# Designing a minibinder for a Campylobacter excisionase-family DNA binding domain

The target is a DNA binding domain of the excisionase family from Campylobacter.

Target sequence: MKIIKKLQKDGSFKEQTFYSVDEVAKMHSVTHTTVRLWISKGILKSIKLGKGYYMSKETILDFQKTDGLS

Starting minibinder: SNSDIRIKFIVDDELVRKFREIARRLGIRLQEQPNGEAVVEVTFDEFVALHRRIVELARDPRVSPEDRRMYRNMARNFRATIEEIEAALAAQQ

This is the structural model for those sequences.
Amino acid sequence: MKIIKKLQKDGSFKEQTFYSVDEVAKMHSVTHTTVRLWISKGILKSIKLGKGYYMSKETILDFQKTDGLS
Amino acid sequence: SNSDIRIKFIVDDELVRKFREIARRLGIRLQEQPNGEAVVEVTFDEFVALHRRIVELARDPRVSPEDRRMYRNMARNFRATIEEIEAALAAQQ
Repeated sequence: MKIIKKLQKDGSFKEQTFYSVDEVAKMHSVTHTTVRLWISKGILKSIKLGKGYYMSKETILDFQKTDGLS
Repeated sequence: SNSDIRIKFIVDDELVRKFREIARRLGIRLQEQPNGEAVVEVTFDEFVALHRRIVELARDPRVSPEDRRMYRNMARNFRATIEEIEAALAAQQ
């Protein structure tokens, strides 16, 4: 889990929580390969931090509400 | 200042074009992402330099009134972050 500030279009900072692929996989009881497939299909939006992909808490909550592909 | 301190933040996709120009003038790299946002990692000195440039833009009459308002807000938030870091460093004494 990472907490990162995001500079908003109005110039303010907002803290955002991000989860790794492994954390998202554990949350949904799936493999990291399945989460990477969700990212590649555009079902989960992600950002790249270093070599890894991370998903915001908001993205995960929206995915859980819509049942995604889990 | 303490050049070992690193500050990492994300730039909203609607701000990336404007922030890219600010960063380019200072030699600061933006890590642009597939979703249109950008990741920025800078030293404390680079963050202070960004703040100084943002203050200049907030006062530039050639910049639109809307953008000057946005840059004033950004300058205030950058200043608040600088003050937080300085207070944290002082508390380590």

Every structure and binding outcome here comes from prediction, and nothing was measured.

## The contacts around target L7

Round 1 makes the binder changes D12Q/L15K, which are predicted to weaken binding greatly. In the starting design, loop residue D12 forms a salt bridge with target K6 and a backbone hydrogen bond with target L7, while L15 in helix 1 rests against that leucine. The variant has no reliable pose. A charge beside a hydrophobic side chain may be costly, but neither change is isolated.

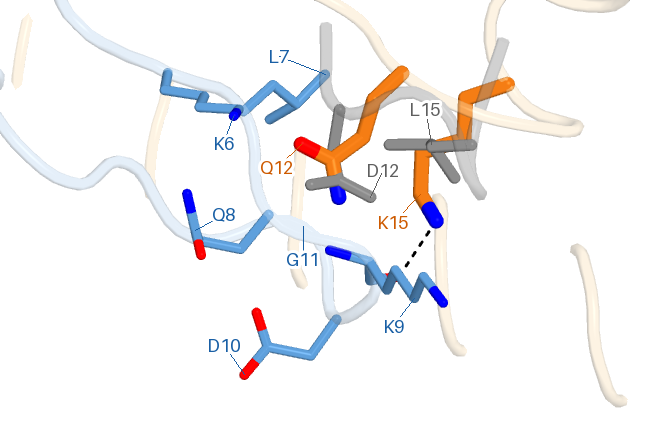
D12Q and L15K near target K6, L7 and Q8, with old side chains gray, new ones orange and target residues blue. Only one of the repeated predictions is pictured each time, with dashes for its possible hydrogen bonds; the text counts only contacts that most of the models share.

In round 2, Q33I/T81Y is predicted to be neutral. Binder position 33, in strand 2, keeps touching target I47 but loses its hydrogen bond to the target K48 backbone. Y81 in helix 3 reaches target K5 and F13, which threonine only grazed. Gains and losses may cancel, and the starting design remains the current lead.

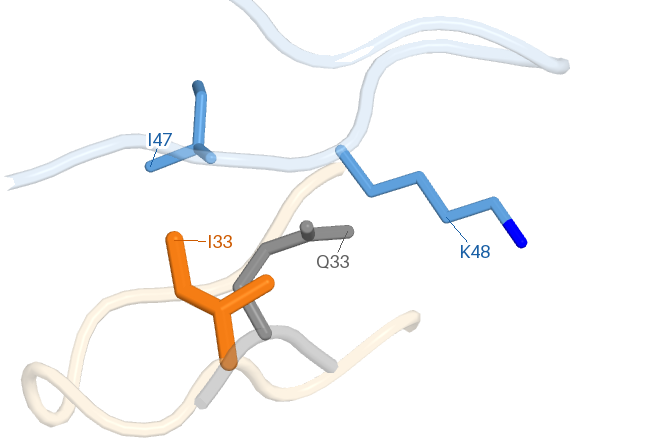
Q33I beside target I47 and K48.

Round 3 brings V39G/N73Y/M74H/F78L, expected to be a much weaker binder. In the current lead, V39 touches target L49, N73 bonds to the target D10 backbone, and M74 and F78 both cover target L7. No dependable pose emerges, plausibly because several hydrophobic contacts are disturbed together.

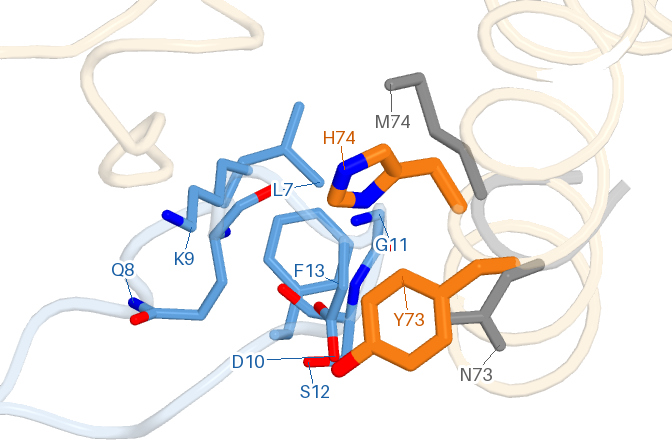
N73Y and M74H, overlaid on the earlier design's pose, near target L7, D10 and G11.

## The binder's first strand and its neighbours

Round 4, I5T/K8E, is predicted to strengthen binding. Binder loop position 5 has no lasting target contact either way. In strand 1, K8 only brushed target I4, whereas E8 forms a salt bridge with target K2 and lies against target L49. Charge complementarity is the likely explanation, though the changes are not separated. Both enter the current lead.

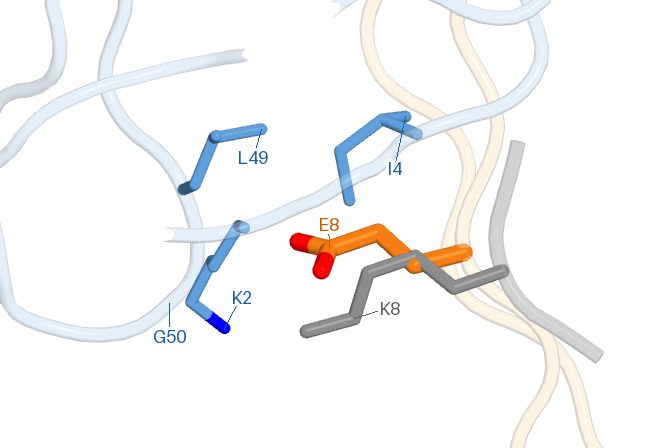
K8E among target K2, I4, L49 and G50.

I10V/M74I, in round 5, is predicted to be deleterious. Binder I10 pairs its backbone with target K5 and L7 and sets its side chain among target I4, K6, F18 and I47. The shorter valine keeps the pairing but loses target I4 and I47, suggesting an underfilled site. I74 retains methionine's partners, although nearby contacts shift. The pair is dropped.

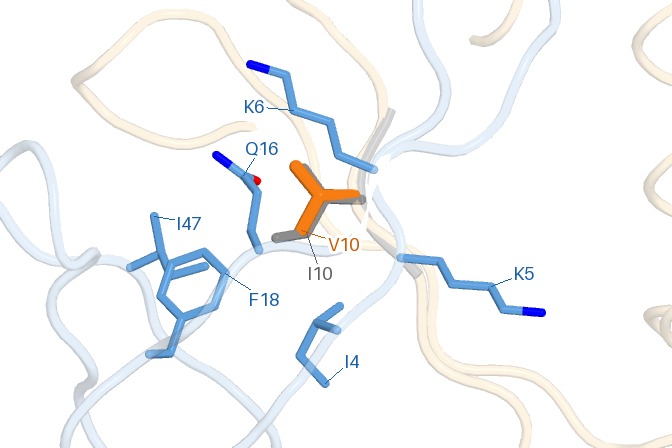
I10V among target I4, K6, F18 and I47.

For round 6, F9Y/V11I/E37Q/M74D is predicted to be severely damaging. Previously, binder F9 lay against target K5 and F13, V11 grazed target L7, and E37 paired with the charge of target K6. With no trustworthy pose, the cause is uncertain. One candidate is D74, which puts a charge where methionine covered target L7.

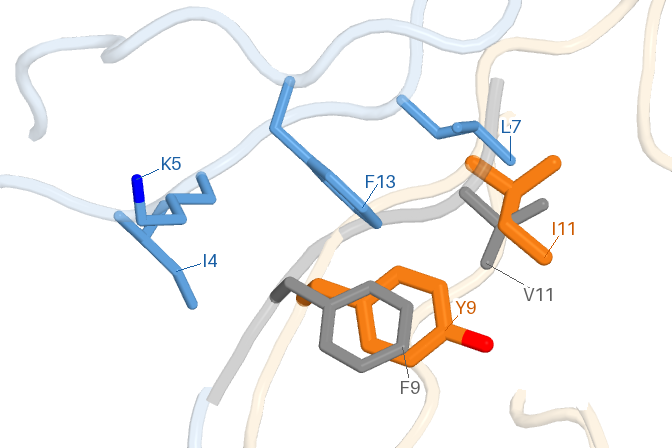
F9Y and V11I near target I4, K5, L7 and F13.

## The binder's helices and the target's hairpin

Round 7 introduces F47M/N77L, predicted to weaken binding. Binder F47 in helix 2 touches target F13, and methionine loses that contact. L77 in helix 3 still meets target S12 and F13, as asparagine did. The missing aromatic contact may matter, but binder I10 also slips off target I47.

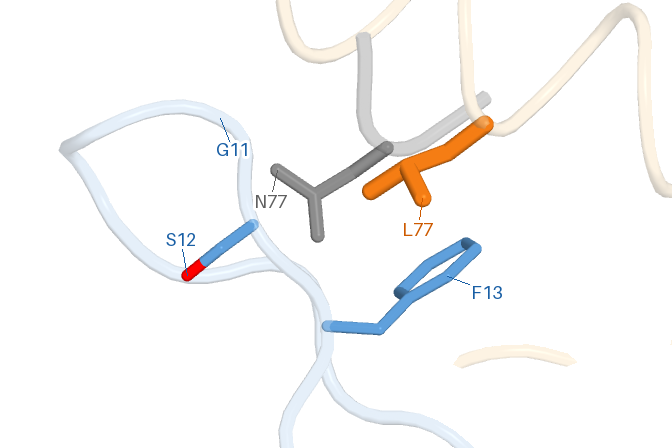
N77L beside target G11, S12 and F13.

The round 8 pair, D12E/T81V, is predicted to be tolerated. Binder E12 gives up the salt bridge with target K6, keeps the backbone bond to target L7, and gains a hydrogen bond to the target K9 backbone. V81 sits more closely against target K5 and F13. The salt bridge therefore seems replaceable, and the current lead stays.

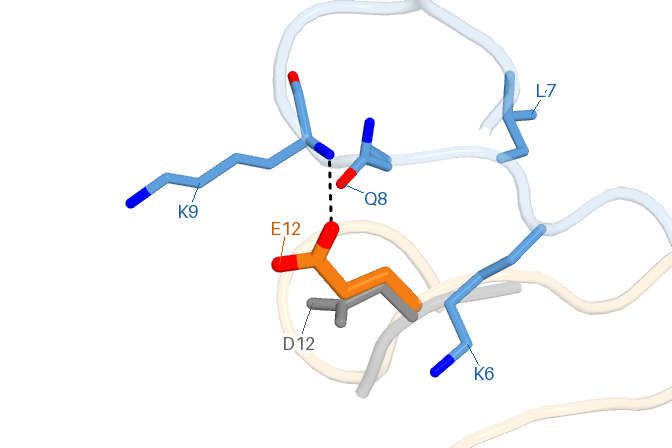
D12E beside target K6, L7, Q8 and K9.

With E8D/F9D/I10T/M74G, round 9 is expected to yield a far weaker binder. It shortens the acid facing target K2 and replaces hydrophobic side chains that met target F13, F18 and L7. No convincing pose is found, probably because so much nonpolar surface disappears.

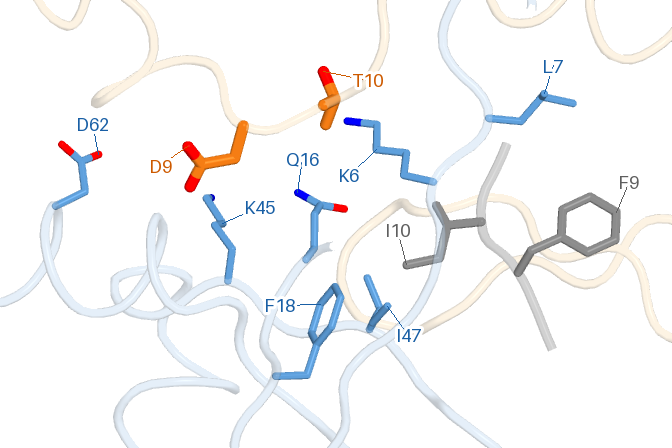
F9D and I10T, overlaid on the earlier design's pose, with target K6, L7, F18 and I47.

N73R/T81Y is predicted to be neutral in round 10. Binder R73 preserves asparagine's hydrogen bond to the target D10 backbone and also leans on that residue. Y81 again reaches target K5 and F13, while binder F9 loses target K5. Extra contact along helix 3 brings no evident gain.

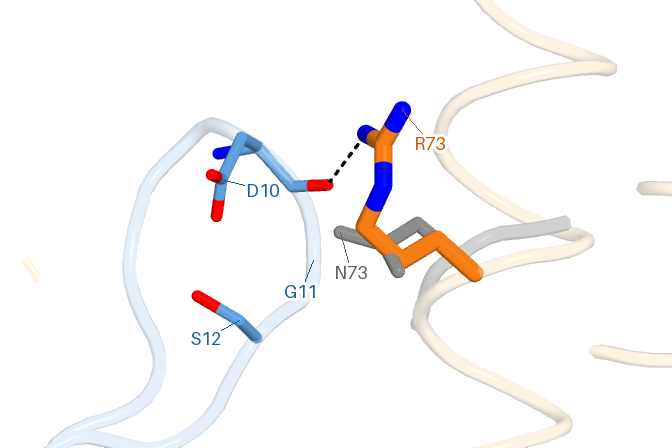
N73R near target D10, G11 and S12.

Round 11 tests D12E/N77H, predicted to leave binding about the same. Binder E12 repeats its exchange of the target K6 salt bridge for a bond to the target K9 backbone. H77 keeps target S12 and F13 and adds a hydrogen bond to the latter's backbone, so this position seems to accommodate another polar residue.

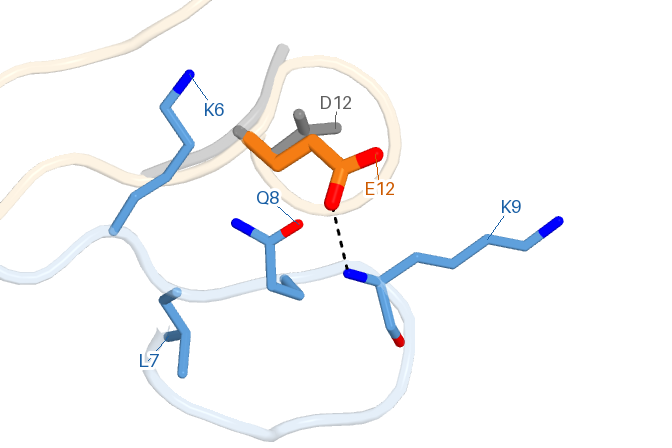
D12E with target K6, L7, Q8 and K9.

In round 12, L26V/N35S/T81V/E86Q is predicted to be tolerated. Binder positions 26 and 86 stay clear of the target, and position 35 still only skims target I47. V81 moves closer to target K5 and F13, while binder E84 loses its salt bridge with target K5. Nothing is carried forward.

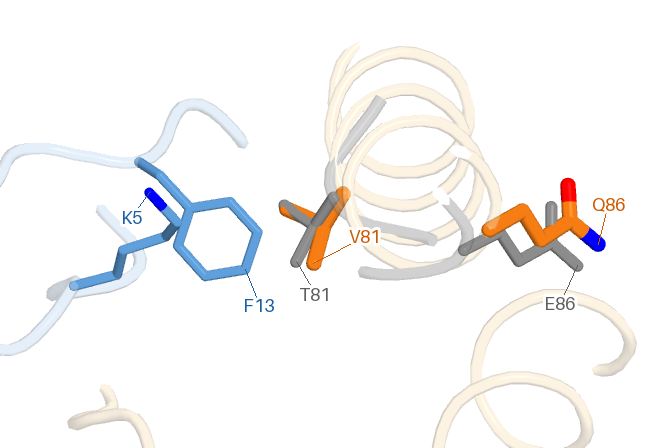
T81V and E86Q, shown with target K5 and F13.

## The paired strands and their surroundings

Round 13, F9M/I10W/V11L/M74F, is predicted to be strongly deleterious. Binder M9 loses target K5 and W10 loses target I4, while L11 gains closer contact with target L7 and F74 keeps methionine's partners. Binder D12 loses both its salt bridge and its backbone bond. The added bulk may distort the strand pairing, so hydrophobicity alone appears insufficient.

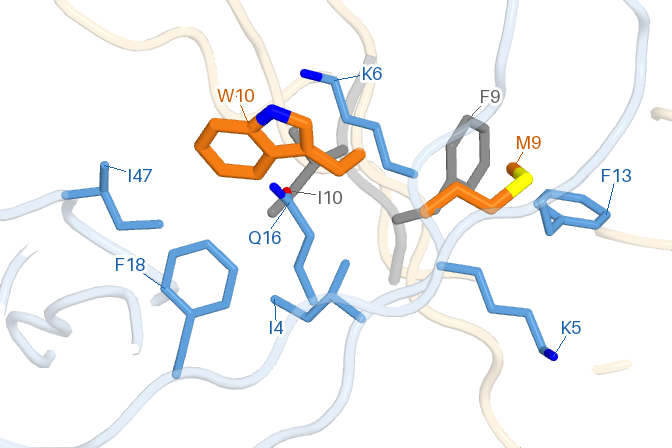
F9M and I10W with target I4, K5, F13, F18 and I47.

E8K/I10Q/N77V/E84K, in round 14, is predicted to weaken binding sharply. The binder's new lysines abolish the salt bridges with target K2 and K5. Q10 keeps the backbone pairing but loses target I4 and I47, and V77 loses target S12. Both charge repulsion and a polar group in a hydrophobic site may contribute.

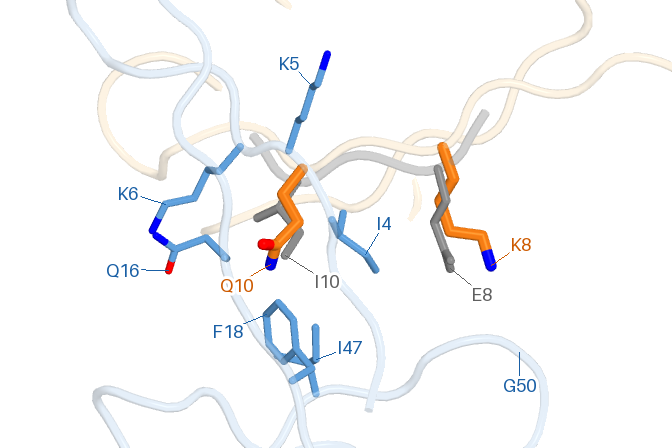
E8K and I10Q near target I4, K6, F18 and I47.

Round 15 makes E8I/V11A/V39A/F78A, expected to be a much weaker binder. Binder I8 trades the salt bridge for nonpolar contacts and backbone bonds to target I3 and K5. However, A11 and A78 no longer reach target L7, A39 loses target L49, and binder I10 loses target I4 and K6. Longer strand pairing apparently cannot offset the lost side-chain packing.

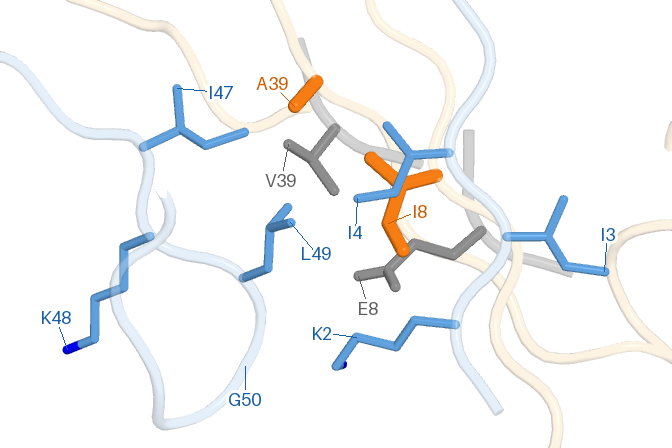
E8I and V39A near target K2, I4, I47 and L49.

## The binder's outer strands and loops

The round 16 set, D4T/Q31D/N35S/D45N, is predicted to be beneficial. Binder positions 4 and 45 make no lasting target contact, D31 in strand 2 grazes target K48 as glutamine did, and S35 loses a faint touch on target I47. Elsewhere, binder V39 gains target I47 and N77 bonds to the target F13 backbone. The changed residues' own contacts do not explain the result, and none can be credited alone. All join the current lead.

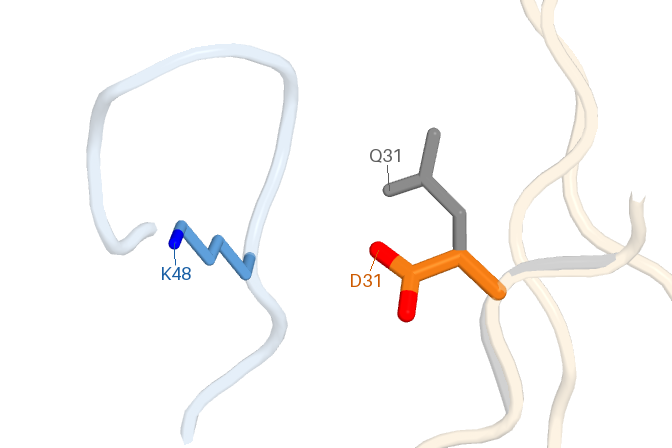
Q31D beside target K48.

Round 17 tries F9M/E37W/N77W/F78L, predicted to be highly damaging. In binder strand 3, W37 exchanges the target K6 salt bridge for broad contact with target K6, F18, K45 and I47. Meanwhile, M9 loses target K5, W77 loses the bond to the target F13 backbone, and L78 loses target L7. These losses plausibly outweigh the new surface, and the changes are discarded.

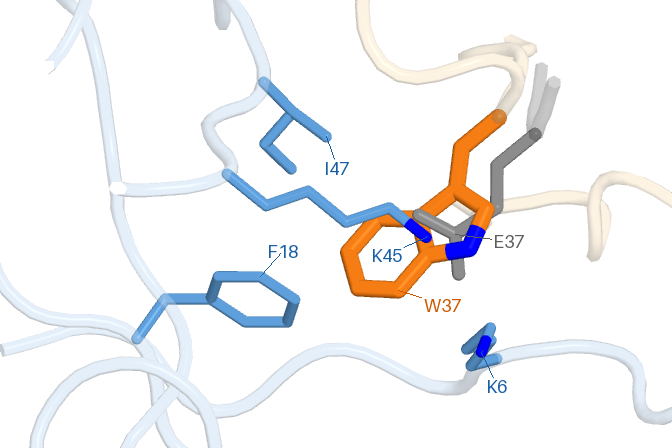
E37W against target K6, F18, K45 and I47.

## What the target wants

The best design comes from round 16 and carries D4T/I5T/K8E/Q31D/N35S/D45N. It is expected to be a far stronger binder than the starting design.

Final sequence: SNSTTRIEFIVDDELVRKFREIARRLGIRLDEQPSGEAVVEVTFNEFVALHRRIVELARDPRVSPEDRRMYRNMARNFRATIEEIEAALAAQQ

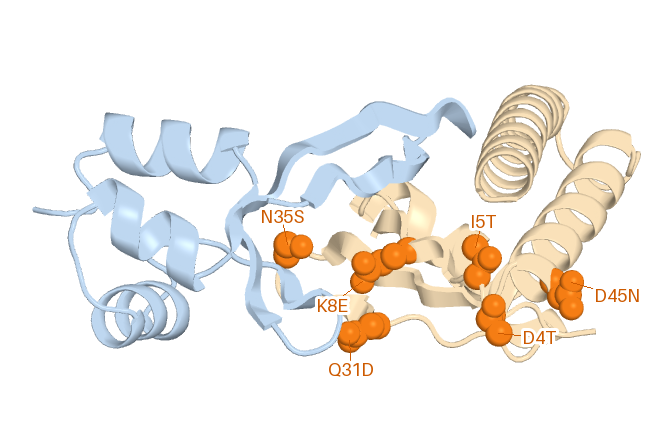
The final complex, with the target pale blue, the binder pale orange and side chains that differ from the start as orange spheres.

The predictions favor a binder strand paired with the backbone of target K5 and L7, with isoleucine at binder position 10 filling the site among target I4, F18 and I47. They favor hydrophobic cover for target L7 from binder L15, F19, M74 and F78, aromatic F9, F47 and F78 against target F13, and binder V39 against target I47 and L49.

Around this core, the favored designs place acids opposite the target's lysines, notably binder E8 facing target K2, although the salt bridges from binder D12 and E84 appear dispensable individually. Polar side chains at binder positions 73 and 77 can bond to the target's backbone, and position 81 accepts varied sizes.

The predictions argue against shrinking, enlarging or adding polarity to the core side chains, and against facing target lysines with more lysines. These lessons come from combined changes, so each position's share remains an inference.